Target: Winged helix-turn helix, from unclassified Streptomyces (possibly one domain of it): MQAQMAQRMQDKREVWCLYVCIIPGRVAEWPEHYWPASHRGIPTIGQRGRVLKKLGYRRTLGAEPWDWQETEGRGGRVKLFASTEVIADA

Starting binder, a nanobody, with both chains numbered sequentially from 1: QVQLQESGGGLVQAGGSLRLSCTASGRTSSISVMGWFRQAPGKDREFVAAIIWSGSTTDNAGSVKGRFTISRDNAKNTVYLQMNSLKPEDTAVYYCAASLFFILRDDDNYAYWGQGTQVTVSS

The two are predicted to dock like this:
Amino acid sequence: MQAQMAQRMQDKREVWCLYVCIIPGRVAEWPEHYWPASHRGIPTIGQRGRVLKKLGYRRTLGAEPWDWQETEGRGGRVKLFASTEVIADA
Amino acid sequence: QVQLQESGGGLVQAGGSLRLSCTASGRTSSISVMGWFRQAPGKDREFVAAIIWSGSTTDNAGSVKGRFTISRDNAKNTVYLQMNSLKPEDTAVYYCAASLFFILRDDDNYAYWGQGTQVTVSS
């Protein structure tokens, strides 16, 4: 299964959100974590790993970089998303 | 490129039902999510419902939970919004949108948009 990290709008500010994509199912039940709006920069690989562990997951590939993807948002804005393969922790 | 074509809007009495359709064409293999948004006059556009293109995982806004159902026809590049128990506050222009990644609620992450279809619910 995958975990993804992307920016979402929260209280008129873009914040980083990491979530575990459980398919099939309901998106409202996906484990997720929001960094505060005061968080500077992109959450590091270590920070993402600690969040995954708190959510009950671990990466299957260990220390490898996350897969970054580029897409277009509304008005042709570039949106960046990261993904990694995960498995439930025991 | 992806093109989205909406249909099914109209005038309906409160308590009634309406089904919206959205057909995708072009490079549809890149679509990960199809969603519905709506905008009432003088208000911000809001999320209504979305479905992961594989057809098994959905998300609904709280205001429409239990009344609206998003679905997909696997044989057609079409998503549907079944709207039941319609209320005057559901009056809005409804937009179909497509996203290339698994972001369902944030309209800024939808690259492709339909023209919108008017839904008017009379009291």
């Amino acid at each position: 299964m995958q975990a993804q990290m992307a920016q979402r709008m929260q209280d008129k500010r873009e914040v980083w959100c990491l979530y575990v994509c459980i398919i099939p199912g309901r998106v409202a039940e996906w484990p997720e974590h929001y960094w505060p709006a005061s968080h500077r920069g992109i959450p590091t690989i270590g920070q993402r790993g600690r969040v995954l562990k708190k959510l009950g997951y671990r990466r299957t590939l260990g220390a490898e970089p996350w897969d970054w993807q580029e897409t277009e948002g509304r008005g042709g804005r570039v949106k960046l998303f990261a993904s990694t393969e995960v498995i439930a922790d025991a | 490129q992806v093109q989205l074509q909406e249909s099914g809007g109209g005038l309906v009495q409160a308590g009634g039902s309406l089904r919206l359709s959205c057909t995708a064409s072009g490079r549809t293999s890149s679509i990960s999510v199809m969603g519905w948004f709506r905008q009432a006059p003088g208000k911000d556009r809001e999320f209504v419902a979305a479905i992961i293109w594989s057809g098994s995982t959905t998300d609904n806004a709280g205001s429409v939970k239990g009344r609206f159902t998003i679905s997909r026809d696997n044989a057609k590049n079409t998503v549907y919004l079944q709207m039941n128990s319609l209320k005057p506050e559901d009056t809005a222009v409804y937009y179909c949108a497509a996203s290339l990644f698994f972001i369902l609620r944030d309209d800024d992450n939808y690259a492709y948009w339909g023209q919108g279809t008017q839904v008017t619910v009379s009291s």

All structures and effects below are computed by prediction; no experiment has confirmed any of them.

### Step 1: Phe102Gln + Asp107Ser

Comment attached to Phe102Gln + Asp107Ser: this pair seems to hurt binding, by prediction. The running best remains the starting design. Both positions are in CDR3, the nanobody's third and usually most variable loop. Gln replaces an apolar aromatic ring with a polar chain, and Ser removes a negative charge. Neither the old nor the new complex is placed with confidence, so no contact can be assigned to either residue, and the drop can't be pinned on one of them.

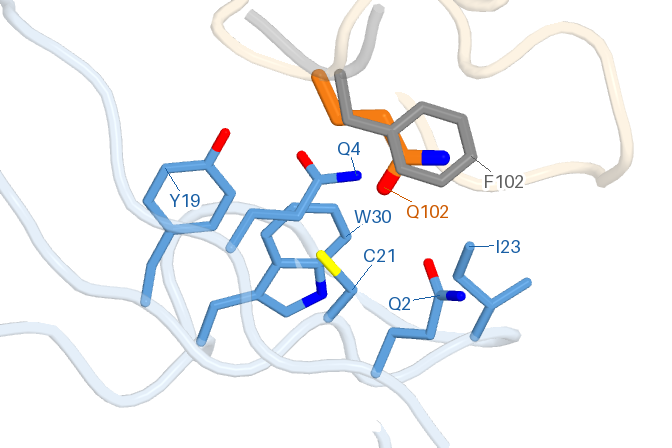
Close-up of Phe102Gln, with the old side chain in gray, the new one in orange and the target's Gln2, Gln4, Tyr19, Cys21, Ile23 and Trp30 in blue. These views use one predicted model apiece and draw its polar contacts as dashes; only those that persist from model to model count as bonds in the text.

### Step 2: Ser56Thr + Asp59Asn + Phe102Val

Variant Ser56Thr + Asp59Asn + Phe102Val, scored against the target: a predicted loss in affinity, so the starting design stays on top. Ser56 and Asp59 are in CDR2, Phe102 in CDR3. Thr adds a methyl group, Asn gives up Asp's charge, and Val is still apolar but smaller than Phe and has no ring. The pose is again too uncertain to say what any of the three touches, so the contacts offer no explanation.

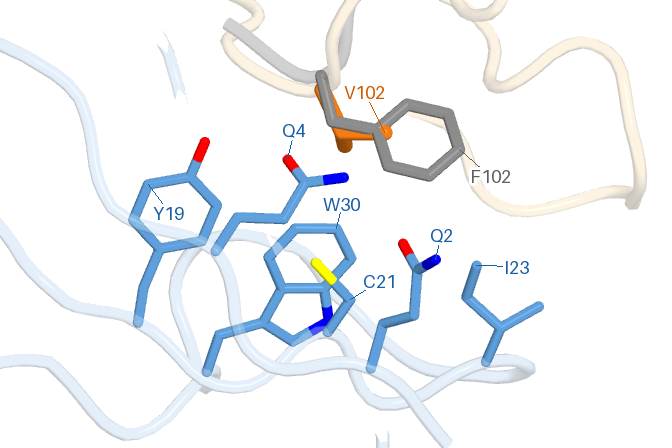
Close-up of Phe102Val, with the target's Gln2, Gln4, Tyr19, Cys21, Ile23 and Trp30.

### Step 3: Thr57Tyr + Phe101Tyr + Asn109Leu

The Thr57Tyr + Phe101Tyr + Asn109Leu change seems to hurt, according to the prediction, and it is not carried forward. Thr57 is in CDR2; the other two are in CDR3. Tyr is far bulkier than Thr at 57, adds only a hydroxyl to the ring at 101, and Leu turns a polar position apolar at 109. Without a trustworthy pose before or after, it stays open which of these matters.

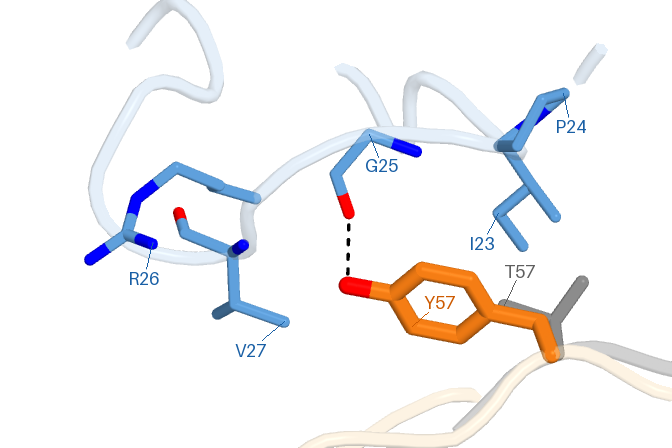
Close-up of Thr57Tyr, the old binder laid onto the new pose, with the target's Ile23, Pro24, Gly25, Arg26 and Val27.

### Step 4: Ile52Val + Ser56Leu + Tyr110Asp

The Ile52Val + Ser56Leu + Tyr110Asp variant is a drop: it is predicted to bind the target worse than the running best, still the starting design. In CDR2, Val trims Ile slightly and Leu replaces a small polar Ser with an apolar chain. In CDR3, Asp swaps an aromatic ring for a negative charge. That last change is the most drastic chemically, but with no reliable contacts it can't be singled out as the cause.

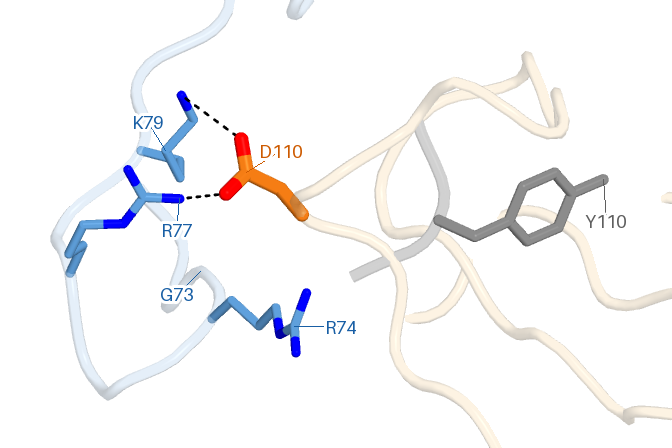
Close-up of Tyr110Asp, the old binder laid onto the new pose, with the target's Gly73, Arg74, Arg77 and Lys79.

### Step 5: Thr57Gly + Phe102Tyr + Asn109Leu

Record for Thr57Gly + Phe102Tyr + Asn109Leu. Predicted outcome: loss of affinity, and the starting design is kept. Gly strips the side chain from position 57 in CDR2 and may loosen the loop. In CDR3, Tyr keeps the ring of Phe102 and adds a hydroxyl, while Leu109 returns in new company. The pose is still unresolved, so this says little about Tyr102 on its own merits.

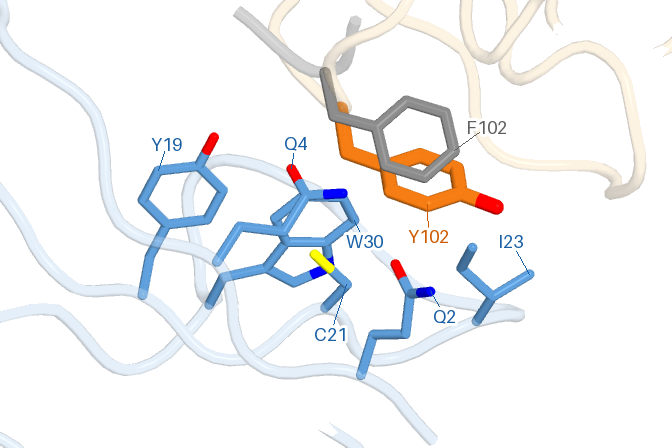
Close-up of Phe102Tyr, with the target's Gln2, Gln4, Tyr19, Cys21, Ile23 and Trp30.

### Step 6: Asp106Glu + Asn109Trp

It is binding to the target that is assessed for the Asp106Glu + Asn109Trp variant; it is predicted to bind more strongly than the running best, and it takes over that role. Both residues are in CDR3, and now they have readable contacts. Glu106 lies against the target's Arg8 and Met9, and its side chain hydrogen-bonds to the backbone of Met9. Trp109 covers Ala6, Thr71, Lys79 and Phe81. A large aromatic probably suits that mostly apolar strand surface, though the two substitutions are not separated here.

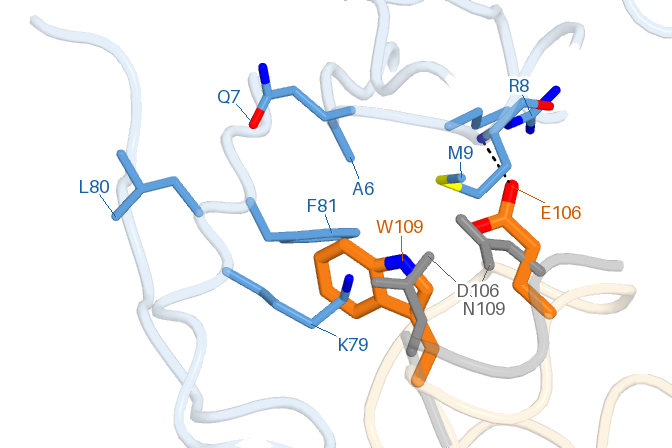
Close-up of Asn109Trp + Asp106Glu, with the target's Ala6, Gln7, Arg8, Met9, Lys79, Leu80 and Phe81.

### Step 7: Ile103Asp

Comment attached to Ile103Asp: seems to hurt binding badly, as modelled, so the running best is unchanged. This is a single substitution, so the large loss belongs to it. In the running best, Ile103 in CDR3 only grazes the target's Ala6 and Tyr19; with Asp there, the pose is no longer reliable. A likely reason is that a charged side chain is costly in a place where an apolar one was sitting.

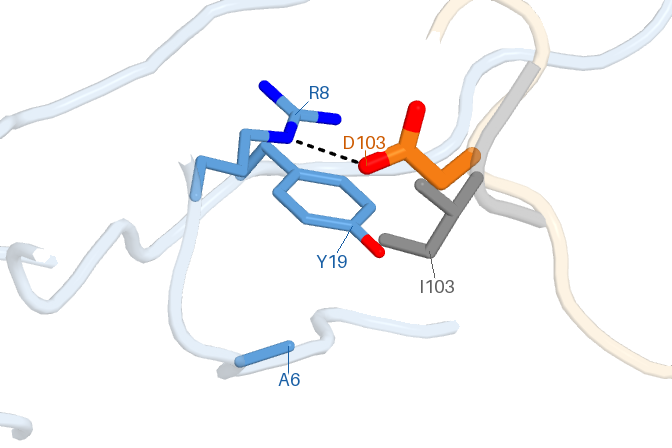
Close-up of Ile103Asp, with the target's Ala6, Arg8 and Tyr19.

### Step 8: Thr58Met + Leu104Val + Asp108Tyr

Variant Thr58Met + Leu104Val + Asp108Tyr, scored against the target: a large predicted gain in affinity, making it the new running best. At 58 in CDR2, weak contact with Gly25 and Val27 becomes backbone-to-backbone hydrogen bonding, which doesn't involve the Met side chain. In CDR3, Val104 now sits firmly against Val27. Tyr108 gives up Asp's salt bridge with Lys79, but rests on Thr71, Gly73 and Lys79 and hydrogen-bonds to the backbone of Gln7. The contacts don't show which substitution drives the gain.

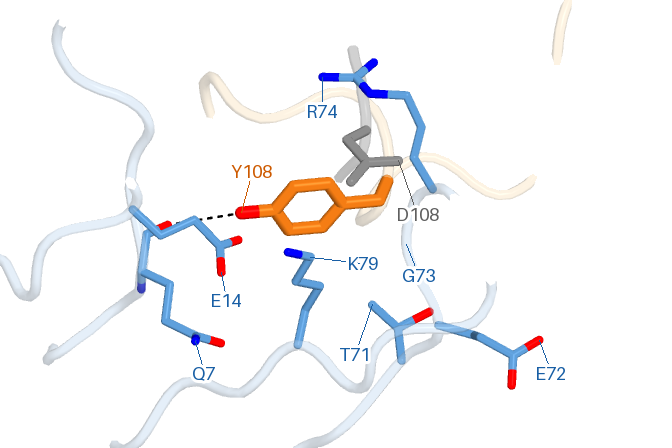
Close-up of Asp108Tyr, with the target's Gln7, Glu14, Thr71, Glu72, Gly73, Arg74 and Lys79.

### Step 9: Asp59Tyr + Phe102Lys + Arg105Gln

The Asp59Tyr + Phe102Lys + Arg105Gln change seems to hurt a great deal, again by prediction, and it is set aside. Before it, Asp59 in CDR2 touches the target's Val27. In CDR3, Phe102 rests on Cys21 and Ile23 while its backbone bonds to Gln4, and Arg105 lies close to the like-charged Arg8. Afterwards none of this can be placed reliably. Lys is a poor match for Phe102's apolar neighbors, which may contribute, but three substitutions changed at once.

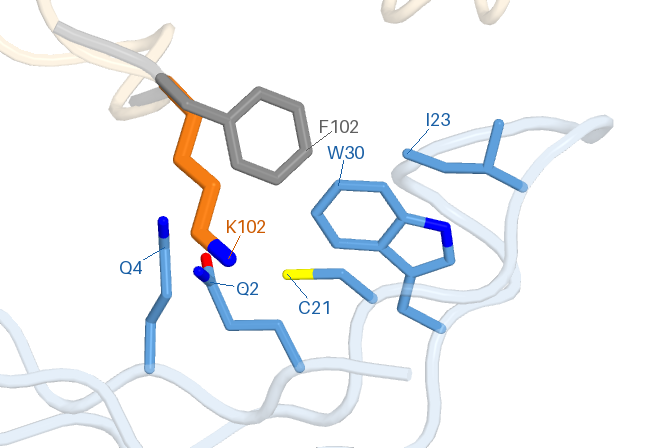
Close-up of Phe102Lys, the variant laid onto the earlier design's pose, with the target's Gln2, Gln4, Cys21, Ile23 and Trp30.

### Step 10: Phe101Thr + Phe102Tyr + Tyr108Asp

The Phe101Thr + Phe102Tyr + Tyr108Asp variant is a keeper: it is predicted to bind the target better, and becomes the running best. All three are in CDR3. Thr101 keeps contact with Phe81 but loses Gln69. Tyr102 keeps its backbone bond to Gln4 and the contacts with Cys21 and Ile23, adding Gln4 and Trp30. Asp108 loses Gln7 but regains a salt bridge with Lys79 and a side-chain bond to the backbone of Arg74, despite sitting near the target's Glu14. Opposite charges pairing at Lys79 may help; the shares of the three are unknown.

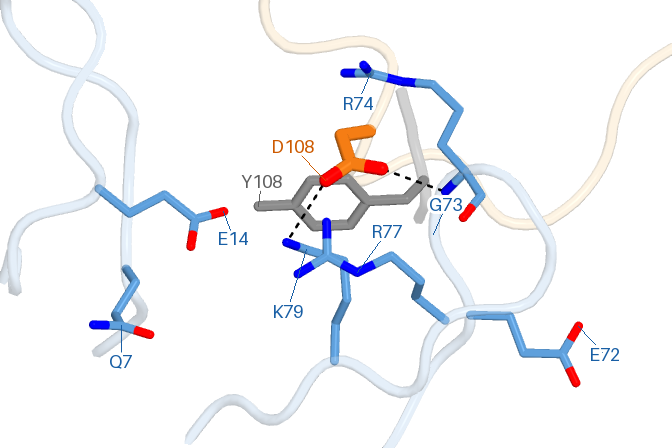
Close-up of Tyr108Asp, with the target's Gln7, Glu14, Glu72, Gly73, Arg74, Arg77 and Lys79.

### Step 11: Ser56Phe + Thr57His + Asp108Gln

Record for Ser56Phe + Thr57His + Asp108Gln. Predicted outcome: large loss of affinity, so the running best holds. In CDR2, Phe56 loses even the light touch Ser56 had on Ile23, Pro24 and Gly25, while His57 still bonds to the backbone of Gly25. In CDR3, Gln108 no longer pairs with Lys79 and keeps only a backbone-to-backbone bond with Arg74. Gln is neutral, so it can't replace Asp's salt bridge, a plausible part of the loss. Tyr102's backbone bond to Gln4 goes too.

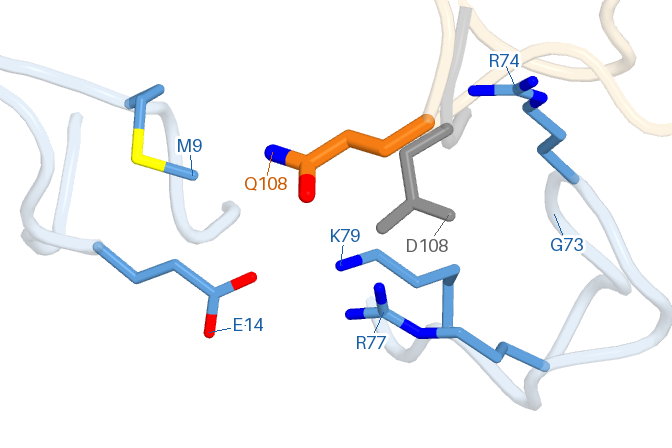
Close-up of Asp108Gln, with the target's Met9, Glu14, Gly73, Arg74, Arg77 and Lys79.

### Step 12: Ser56Leu + Val104Ser + Asp107Trp

It is binding to the target that is assessed for the Ser56Leu + Val104Ser + Asp107Trp variant; it is predicted to bind far less strongly than the running best, which stays. Leu56 in CDR2 grazes only Gly25. In CDR3, Ser104 barely reaches Val27, where Val104 had settled against it, and Trp107 leans on Arg74 in place of Asp107's salt bridge with it. Swapping apolar for polar at 104 and losing a charge pair at 107 both look unfavorable, but their effects are not isolated.

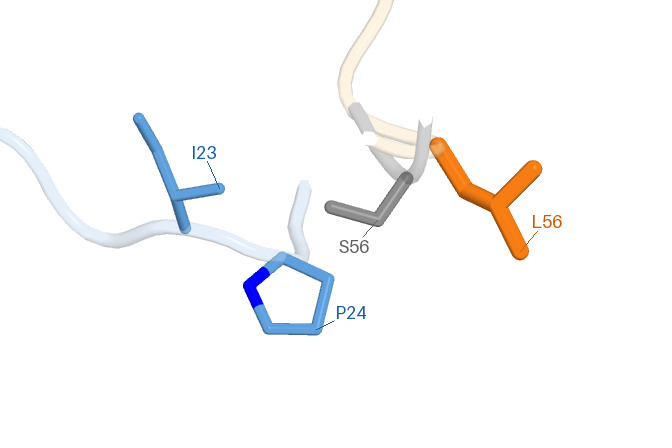
Close-up of Ser56Leu, with the target's Ile23 and Pro24.

### Step 13: Tyr102Phe + Val104Asn

Comment attached to Tyr102Phe + Val104Asn: seems to hurt binding strongly, in the model's estimate, and neither substitution is carried forward. Both are in CDR3. Phe102 stays on Cys21, Ile23 and Trp30 but loses its contacts with Gln4, including the backbone bond. Asn104 has only a faint touch on Val27. As with Ser104, a polar side chain probably suits that apolar neighbor poorly. Asp108 also loses its side-chain bond to the backbone of Arg74.

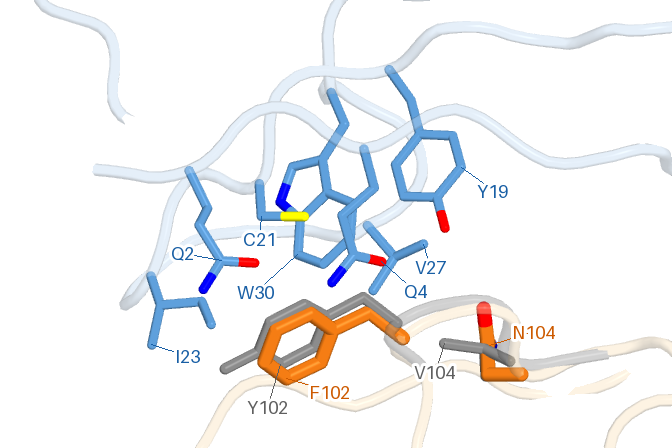
Close-up of Tyr102Phe + Val104Asn, with the target's Gln2, Gln4, Tyr19, Cys21, Ile23, Val27 and Trp30.

### Step 14: Val104Leu

Variant Val104Leu, scored against the target: a predicted gain in affinity, and a new running best. It is a single substitution, so the gain is its own. Leu104 in CDR3 lies on the target's Val27 just as Val104 did. Elsewhere, contacts are lost: Thr57 with Gly25 and Arg26, and Glu106's salt bridge with Arg8. The contact list therefore doesn't explain the gain; Leu's larger apolar side chain may simply cover Val27 better.

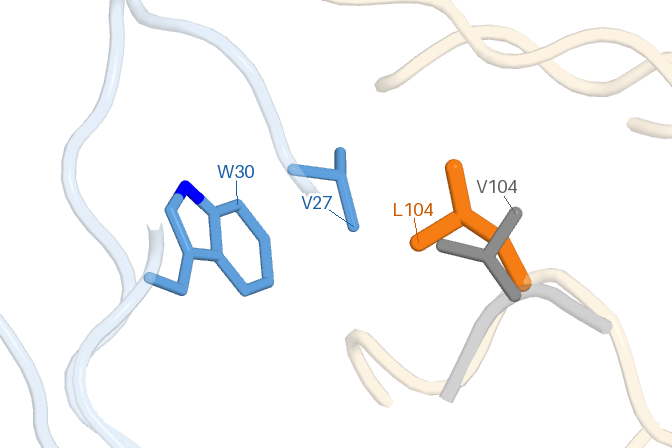
Close-up of Val104Leu, with the target's Val27 and Trp30.

### Step 15: Leu100Ser + Asp108Trp + Ala111Arg

The Leu100Ser + Asp108Trp + Ala111Arg change seems to hurt badly, on prediction, and the running best stands. All three are in CDR3. Ser100 loses Leu100's hold on Phe81. Trp108 covers Met9, Thr71, Gly73 and Lys79, but Asp108's salt bridges with Arg77 and Lys79 disappear. Arg111 has no lasting contact, where Ala111 had a marginal one with Thr71 and Glu72. Losing negative charge beside two positive residues is a reasonable suspect, not a proven one.

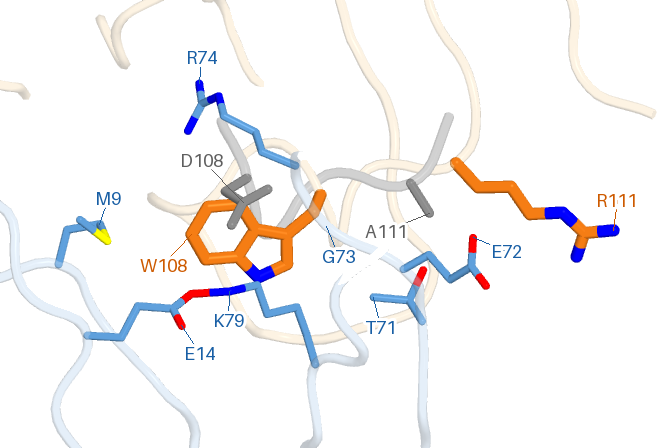
Close-up of Asp108Trp + Ala111Arg, with the target's Met9, Glu14, Thr71, Glu72, Gly73, Arg74 and Lys79.

### Step 16: Tyr102Trp + Ile103Trp + Trp109Glu

The Tyr102Trp + Ile103Trp + Trp109Glu variant is a drop; it is predicted to bind the target much worse than the running best. These CDR3 residues had been busy: Tyr102 on Gln4, Cys21, Ile23 and Trp30; Ile103 on Arg8 and Tyr19; Trp109 on Ala6, Thr71, Lys79, Leu80 and Phe81, with a side-chain bond to the backbone of Gln7. After the change, no reliable pose remains. Glu109 probably fits poorly beside Ala6, Leu80 and Phe81, but the two added Trp residues may be as much to blame.

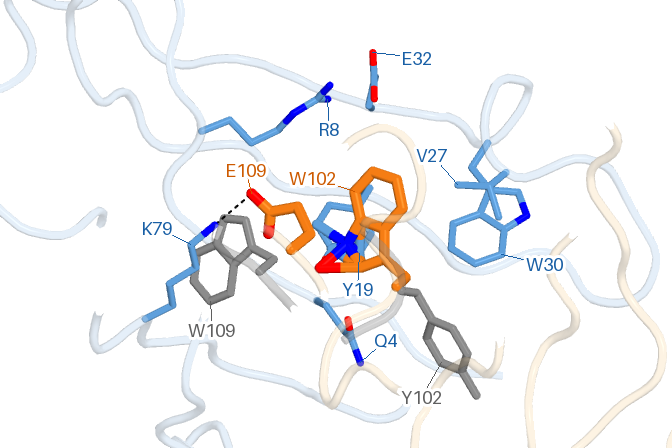
Close-up of Tyr102Trp + Trp109Glu, with the target's Gln4, Arg8, Tyr19, Val27, Trp30, Glu32 and Lys79.

### Where it ends up

The overall best is the design from Step 14, predicted to bind far better than the starting one: QVQLQESGGGLVQAGGSLRLSCTASGRTSSISVMGWFRQAPGKDREFVAAIIWSGSTMDNAGSVKGRFTISRDNAKNTVYLQMNSLKPEDTAVYYCAASLTYILREDDWYAYWGQGTQVTVSS

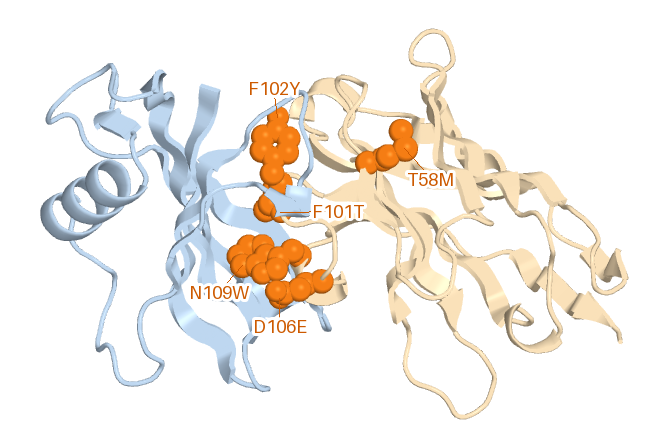
The whole final complex, with the target in pale blue, the binder in pale orange and the side chains that differ from the start as orange spheres.

### What this target wants from a binder

The predictions favor a CDR3-led interface with apolar anchors and a few well-placed negative charges. The clearest evidence is from the single substitutions: keep 103 apolar, since Asp there is very costly, and prefer Leu to Val at 104, against the target's Val27. Ser and Asn at 104 appear only in losing combinations.

At 109, Trp is favored over the target's Ala6, Leu80 and Phe81; Leu and Glu turn up only in combinations that lose. At 102, Tyr suits the surface around Cys21, Ile23 and Trp30 in the final setting, although it also sits in one early losing combination. Gln, Val, Lys and Trp all accompany losses there, so being aromatic is not enough by itself.

Negative charge looks useful at 107, facing Arg74, and at 108, facing Arg77 and Lys79. Position 108 is less settled, because Tyr was part of a large gain before Asp returned in another. Glu106 adds a bond to Met9's backbone, and Leu100 and Thr101 rest on Phe81.

In CDR2, Thr57 bonds to the backbone of Gly25 and Ile52 supports Ile23 and Trp30. Every change tried at 52, 56, 57 or 59 came in a losing combination, so leaving them alone is the cautious choice. Above all, avoid putting polar or charged side chains on the apolar contacts, or trading away the acids that face Arg and Lys.